# Tuning a nanobody interface against Rothia HisH

The target was HisH from Rothia, the glutaminase subunit of imidazole glycerol phosphate synthase in histidine biosynthesis. The site combined one face of a helix with a neighboring pair of strands and the loop between them.

Target sequence: MPVPAEPTPAATTPVETESVQNAQTARPVVAVLGEPGTRGALVKLLQDAGADVIVTAVPDQLREADGMVVAGGASSLEAYEDLKAKDAERVIGRRVAGGRPVLAAGAALSCLFDSVTVEHPQMGQVQVQCMGEWPGESVELSARDLAPGASALRSSSDSTLLKDLEGEAHFKSEHGVFEWAFDQSIEYIAPPAVTWTVTEPAYIAAVENGPLTAVQFCPVGSGELGAEFMRRWVESLAVTGRLSSESLSSGDSATAAGGN

Starting nanobody (VHH): QLQLQESGPGLVKPSETLSLTCTVSGGPILRVIYVLSWIRQPPGKGLEWIGHINHGASTKYNPSLKNRVTISVDTSKNQFSLKLSSVTAADTAVYYCARFDLVTGEEESRGQGTLVTVSS

Backbone model:
Amino acid sequence: MPVPAEPTPAATTPVETESVQNAQTARPVVAVLGEPGTRGALVKLLQDAGADVIVTAVPDQLREADGMVVAGGASSLEAYEDLKAKDAERVIGRRVAGGRPVLAAGAALSCLFDSVTVEHPQMGQVQVQCMGEWPGESVELSARDLAPGASALRSSSDSTLLKDLEGEAHFKSEHGVFEWAFDQSIEYIAPPAVTWTVTEPAYIAAVENGPLTAVQFCPVGSGELGAEFMRRWVESLAVTGRLSSESLSSGDSATAAGGN
Amino acid sequence: QLQLQESGPGLVKPSETLSLTCTVSGGPILRVIYVLSWIRQPPGKGLEWIGHINHGASTKYNPSLKNRVTISVDTSKNQFSLKLSSVTAADTAVYYCARFDLVTGEEESRGQGTLVTVSS
């Protein structure tokens, strides 16, 4: 070894210089699905976690980012409507199939299951099809005598993102998934790690399934627990160079200057 | 400004199939947050829900009519339709297509309605 790894020395060794430059350039680029200029608190949280961030609906940018984030608020139906309006389903599917990270947060977690069921005053229960990445149904919290709010988490020992985190997560979503129906056959992708709320009944707070991570809580609204979760997720990203912060700046310059 | 407009024959013979089409303009016909519905108002009575179809083409029908009702969608024409089989005089009504918002629980829009008379 060097060393790598080596620092810049009067001393000696060029390996520190390489290591320092690699660390300096090792910030992953995270694409947040949305309109440019929006999502400010989420952008800041990701930046504080060590990412360079773009807010975009451009498919190539979503595809080439080191990580992709989709976040929803209170309504799972509005989250899914937005995801479809931006044509993001195909990008999510391709990223996951290619082993490339996706984080779904808040009401967006429900979009990954088979369906969302809502209670309509005139039509009763209405089941709305979603992406079906995981089997199961998202239902209204009020149907189980629950409401959005704070809960401590009960993490799987296999969780890498939430294990040993203390405090409460804050949930804004009006829906939850009360059963994990995924067939955990014994084969060789790391098994999904499921984190639960401590409410009665409990519902899914998070799923970690290879490149696909989903959390029902709002990381922005969850204080230090949310910040540490996001640091761990960003740290798990590989920096591929497919989309760089420098190329993002060039795009803006070209547009403004007409290419001069 | 979404607009809905019913079309179809105004007169249908007993035992035949009533067939109506709703043309949607001003936006895409299928949206996650909406369902597309058929409702009717028989003379001198209140509104009766017939059924709906959602963005995944899943249908739900009024149990009192379900054996006779088919609702379908043609996205290429931005239209959805109602077929009601084996009609009788009791099926005489003003028929409306409507769009309901699943997030707010409210009726978002409704067509002007079309009278269908079942008569020999």

Nothing was tested at the bench, so all structures and effects on binding here are a model's predictions. Numbering runs sequentially along each chain and follows no antibody scheme.

At the start, the binder's CDR1 lay against the target helix at L77, Y80, E81 and K84, while CDR2 hydrogen bonded to the target backbone at M123, Q125, Q127 and Q129. CDR3 spanned both regions. Each mutant was built from and compared with the best design so far, called the reference.

## 1. I33->V and G105->L

In CDR1, I33 rested against target L77 and E81, while G105 in CDR3 only grazed target H120. Predicted binding was stronger, and this mutant became the reference.

V33 kept the helix contacts and added target E78, and L105 packed against target H120, although binder L102 lost target V118. Giving position 105 a side chain to cover the histidine ring plausibly helped, but the two changes were not separated.

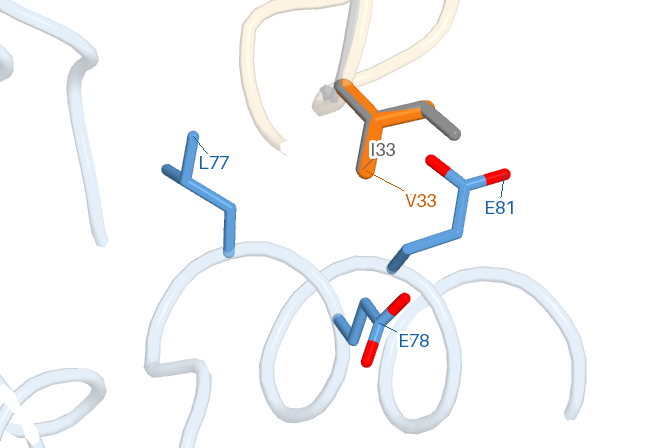
I33->V beside target L77, E78 and E81, with the old side chain in gray, the new one in orange and target residues in blue. Here and below, any dashes link polar atoms that lie close in one sampled model; the text goes by what most predictions agree on, which may be fewer bonds.

## 2. R31->L and L102->I

R31 in CDR1 formed a salt bridge with target E81, and L102 in CDR3 touched target L77 and V126. The pair was computed to be unfavorable.

I102 retained the same partners, and L31 still touched target E81 but could not pair with its charge. The missing salt bridge was the likelier cause.

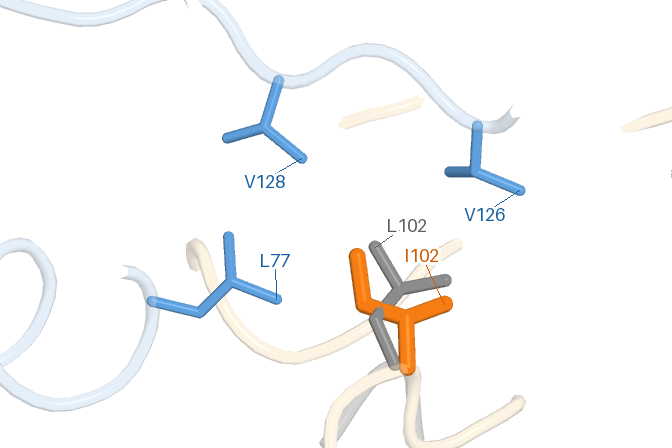
L102->I with target L77, V126 and V128.

## 3. N54->R and G56->Y

Both changes were in CDR2, where N54 hydrogen bonded to target Q129 and the backbone of target Q127, and G56 scarcely reached Q129. Predicted binding was far weaker.

The model could not place this mutant reliably, leaving no new contacts to interpret. Two large side chains may have crowded a loop lying close to the target strand.

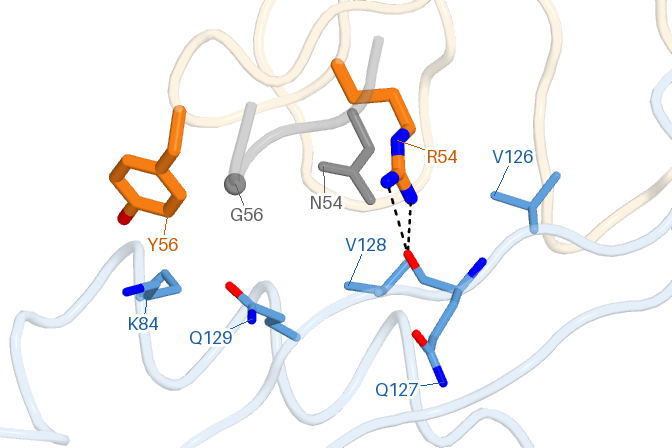
N54->R and G56->Y with target K84 and V126 through Q129.

## 4. G56->Y and V103->T

G56 sat at the edge of target Q129, and V103 in CDR3 lay against target L77 and E78. This mutant was predicted to bind more weakly.

Y56 packed against target Q129, while T103 kept target E78 but lost L77. Replacing a methyl with a hydroxyl beside a leucine may have been costly, as may the loss of glycine's backbone freedom.

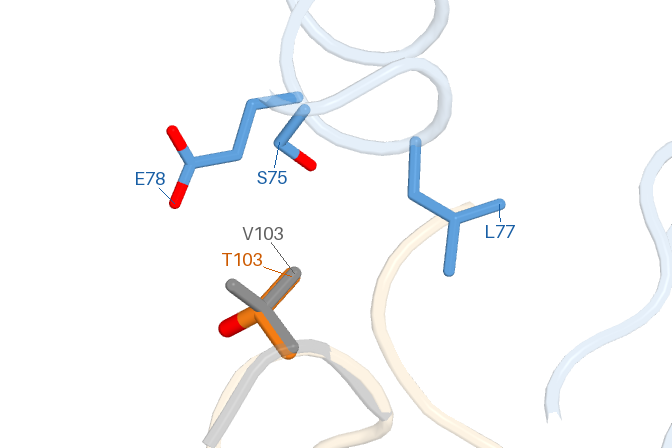
V103->T near target S75, L77 and E78.

## 5. V33->I and F100->W

V33 contacted target L77, E78 and E81, and F100 in CDR3 leaned on target M123. Predicted binding was essentially unchanged, so the reference stayed.

I33 had the same partners as valine, and W100 reached target H120 and Q122 as well as M123. The broader contact brought no net benefit, though opposing effects of the two changes could have canceled.

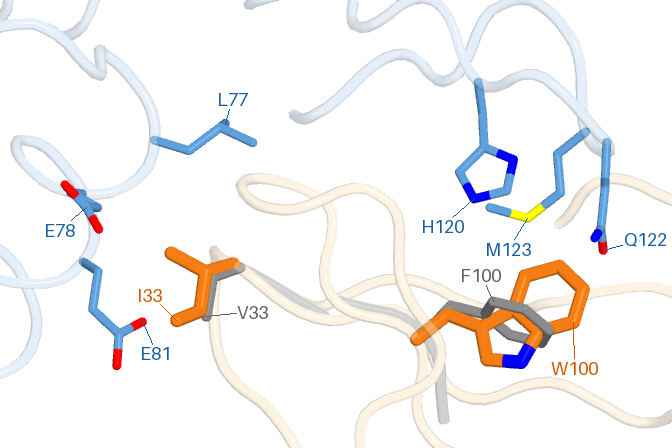
V33->I and F100->W with target L77, E78, E81, H120, Q122 and M123.

## 6. V33->Y, H52->W and H55->Q

V33 sat on the target helix. In CDR2, H52 touched target M123 and V126, while H55 touched target K84 and hydrogen bonded to the Q129 backbone. The combination was computed to be strongly unfavorable.

Y33 lost target E78, Q55 kept the hydrogen bond but lost target K84, and W52 gained no partners. The larger aromatics may have fitted poorly just as CDR2 gave up its hold on the helix.

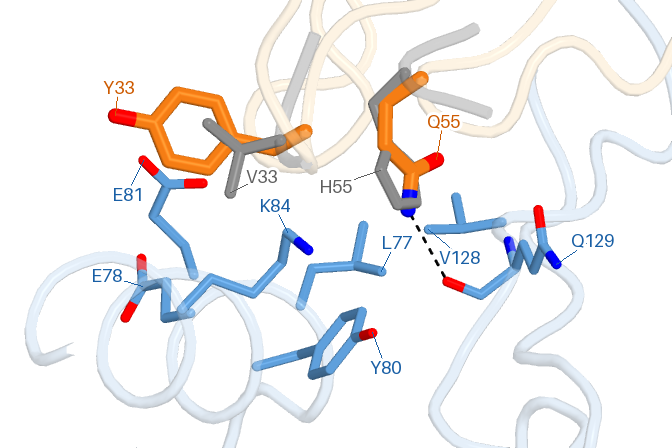
H55->Q and V33->Y with target L77, E78, E81, K84 and Q129.

## 7. S37->E and N54->M

S37 in CDR1 made only glancing contact with target M123, whereas N54 hydrogen bonded to target Q127 and Q129. The mutant was predicted to bind much more weakly.

E37 remained marginal, and M54 traded the hydrogen bonds for packing against target V126 and V128. Binder F100 gained target H120, but binder V32, V33 and H52 lost target L77, E81 and V126, respectively. This suggested a shifted interface, perhaps caused by the longer methionine or a poorly solvated glutamate.

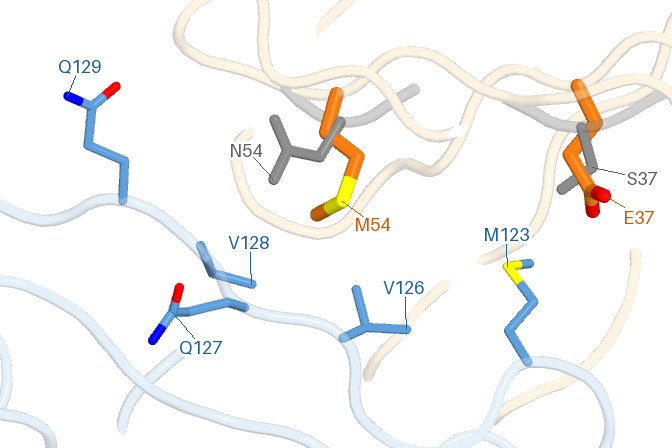
N54->M and S37->E with target M123 and V126 through Q129.

## 8. V33->W and H55->G

V33 touched target L77, E78 and E81, and H55 linked target K84 to the Q129 backbone. Predicted binding came out far weaker.

W33 kept its helix partners, but G55 lost the hydrogen bond and hardly reached target K84. Binder N54 and F100 picked up contacts, yet W49 and K60 let go of target M123, and H52 of target V126. Removing the histidine probably loosened CDR2, although the bulky tryptophan could also have displaced the binder.

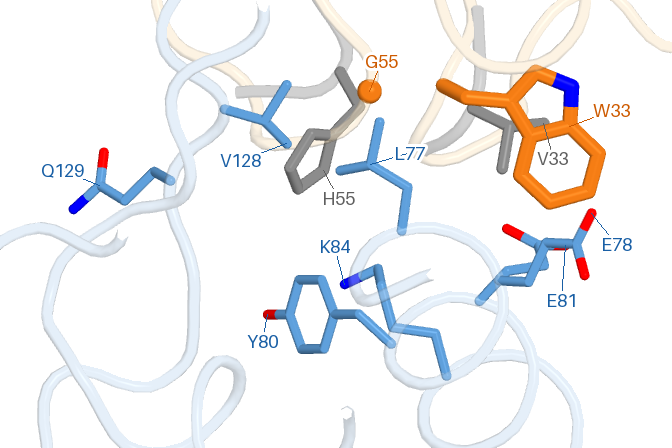
V33->W and H55->G with target L77, E78, E81, K84 and Q129.

## 9. K60->Y and L105->H

K60 in CDR2 hydrogen bonded to the backbone of target M123 and Q125, and L105 covered target H120. These changes were computed to be unfavorable.

Y60 packed against and hydrogen bonded to target Q127. H105 bonded to the backbone of target E119 and touched H120 and P121. The contacts alone did not explain the result, though lysine's flexible, charged tip may have suited the backbone carbonyls better.

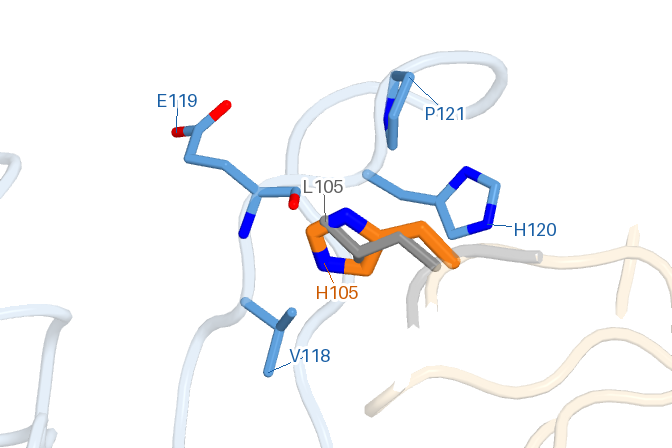
L105->H beside target V118, E119, H120 and P121.

## 10. V32->Y, V35->Y and F100->V

V32 in CDR1 nestled among target L77, Y80, E81 and K84, with its backbone hydrogen bonded to E81. V35, also in CDR1, and F100 both touched target M123. Predicted binding was much weaker.

No dependable bound structure emerged. The tyrosines may have been too large for the spaces the valines occupied, while V100 would have offered the methionine less cover.

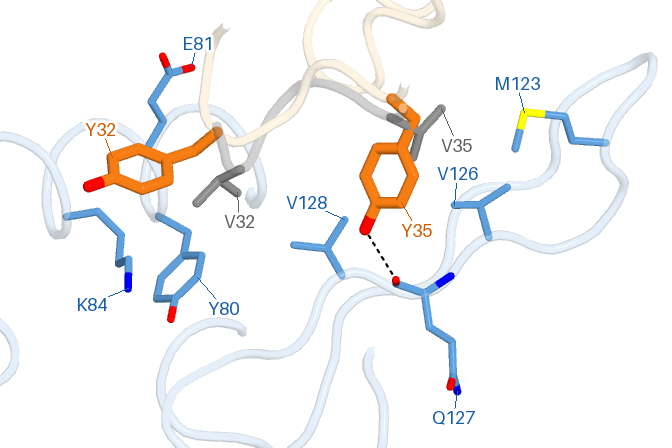
V32->Y and V35->Y with target Y80, E81, K84, M123 and V126.

## 11. V33->L and N54->Q

V33 lay on the target helix, and N54 bonded to target Q129 and the Q127 backbone. Lengthening each side chain by one carbon was computed to be highly unfavorable.

L33 kept the same partners, and Q54 retained the bond to target Q127 but not Q129. So modest a difference in contacts hardly accounted for the size of the effect, and limited room was a possible explanation.

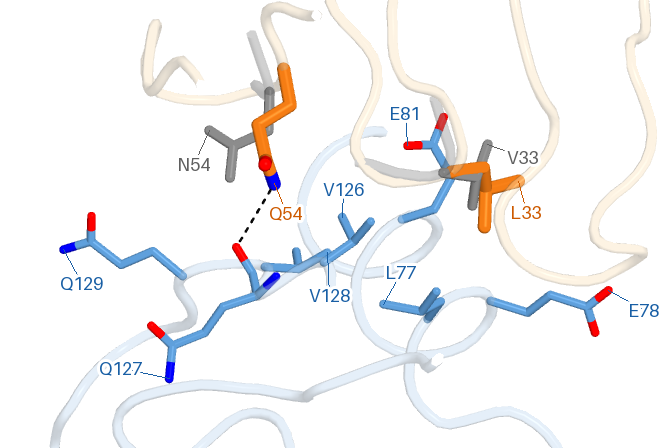
V33->L and N54->Q with target L77, E78, E81, Q127 and Q129.

## 12. N54->T, S58->T and F100->Y

N54 bonded to target Q127 and Q129, its CDR2 neighbor S58 brushed target Q129, and F100 touched target M123. The mutant was predicted to bind more tightly, and all three changes were carried forward.

T54 kept only the bond to the target Q127 backbone, T58 grazed Q127, and Y100 touched target H120 and M123. Binder V35 gained target V126, H55 gained target Y80, and the L105 backbone bonded to target H120.

The bond from position 54 to target Q129 was evidently dispensable here. A short polar residue may have allowed closer seating than arginine, methionine or glutamine had, though no single change could be credited.

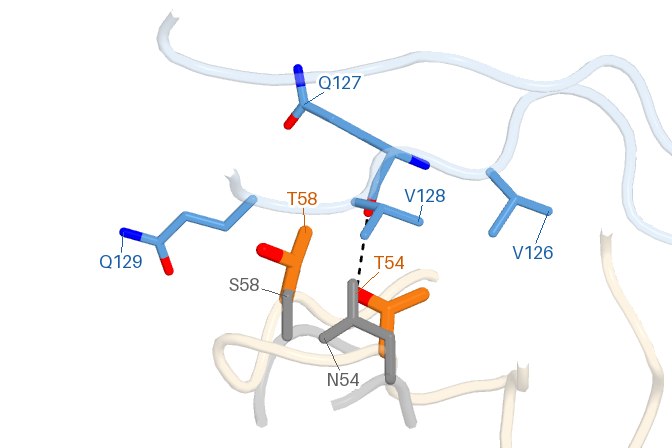
N54->T and S58->T along target V126 through Q129.

## 13. G56->Q and L105->E

G56 had little contact with target Q129, while L105 now packed against target H120 and P121 and bonded to H120 through its backbone. Against the new reference, predicted binding was far weaker.

The binder's placement was too uncertain to read contacts from. A carboxylate would probably be a poor substitute for leucine against those rings, and replacing the glycine may have strained CDR2.

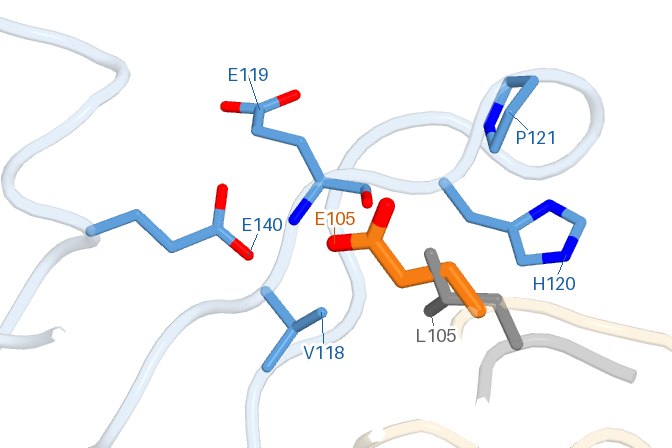
L105->E with target V118 through P121 and E140.

## 14. L30->D and V35->A

In CDR1, L30 had no consistent contact with the target, and V35 touched target M123 and V126. The pair was computed to be favorable, making this mutant the reference.

D30 likewise had no steady partner, and A35 kept only target M123. The contacts did not explain the gain. Alanine may have eased crowding around the methionine, which would fit the result with tyrosine in mutant 10, but an indirect effect of D30 was also possible.

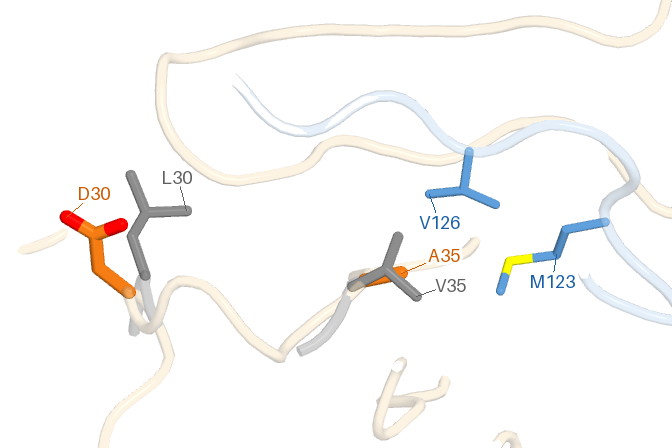
V35->A and L30->D with target M123 and V126.

## 15. T58->H and V103->L

In the reference, T58 rested against target Q127 and V103 against target E78. This mutant was predicted to bind more weakly and was not kept.

H58 hydrogen bonded to target Q127 and packed against Q127 and Q129, while L103 reached target L77 as well as E78. The added contacts left the outcome unexplained, though strain or desolvation could have outweighed them.

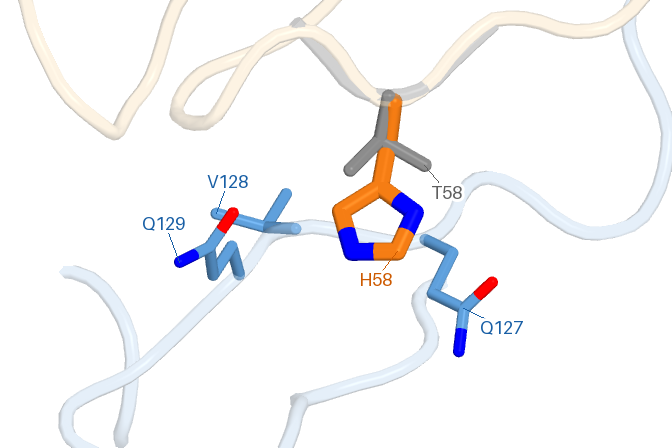
T58->H beside target Q127, V128 and Q129.

## The final design

Mutant 14 was the best overall, carrying L30->D, I33->V, V35->A, N54->T, S58->T, F100->Y and G105->L. Its predicted binding was far stronger than that of the starting nanobody, and its interface was modeled with confidence.

Final sequence: QLQLQESGPGLVKPSETLSLTCTVSGGPIDRVVYALSWIRQPPGKGLEWIGHITHGATTKYNPSLKNRVTISVDTSKNQFSLKLSSVTAADTAVYYCARYDLVTLEEESRGQGTLVTVSS

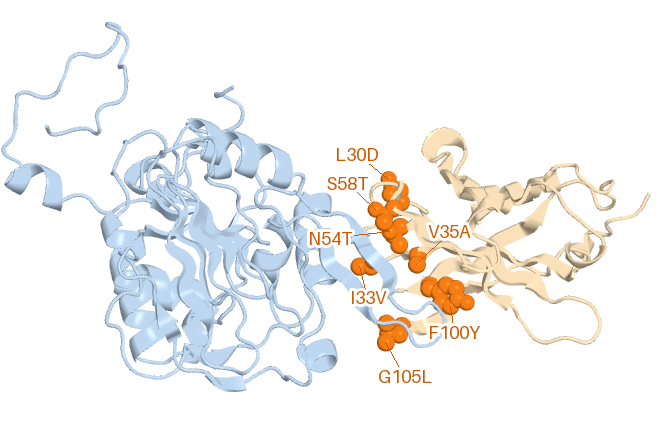
The final complex, with the target in pale blue, the binder in pale orange and side chains that differ from the start as orange spheres.

## What this target wants from a binder

On the helix, the predictions favored a positive charge at binder position 31 to pair with target E81, and compact valines at 32 and 33. Binder L102 bridged target L77 and V126, with V103 against target E78.

Around target M123, they favored a small A35 alongside the binder's aromatic W49, H52 and Y100, with a hydrophobic L105 covering target H120 and P121. Along the strand, they favored hydrogen bonds to the target backbone: binder K60 to Q125, a short polar T54 to Q127, and H55 to Q129. Binder H55 also reached target K84, and T58 packed against target Q127.

The predictions disfavored mutants with longer side chains at binder position 54, aromatics at 32, 33 or 35, glutamate at 37 or 105, or replacements for R31, H55, G56 or K60. Every mutant combined changes, so these preferences remain inferences. Overall, the modeled interface favored compact side chains and preserved backbone hydrogen bonds, and extra contacts alone did not ensure stronger predicted binding.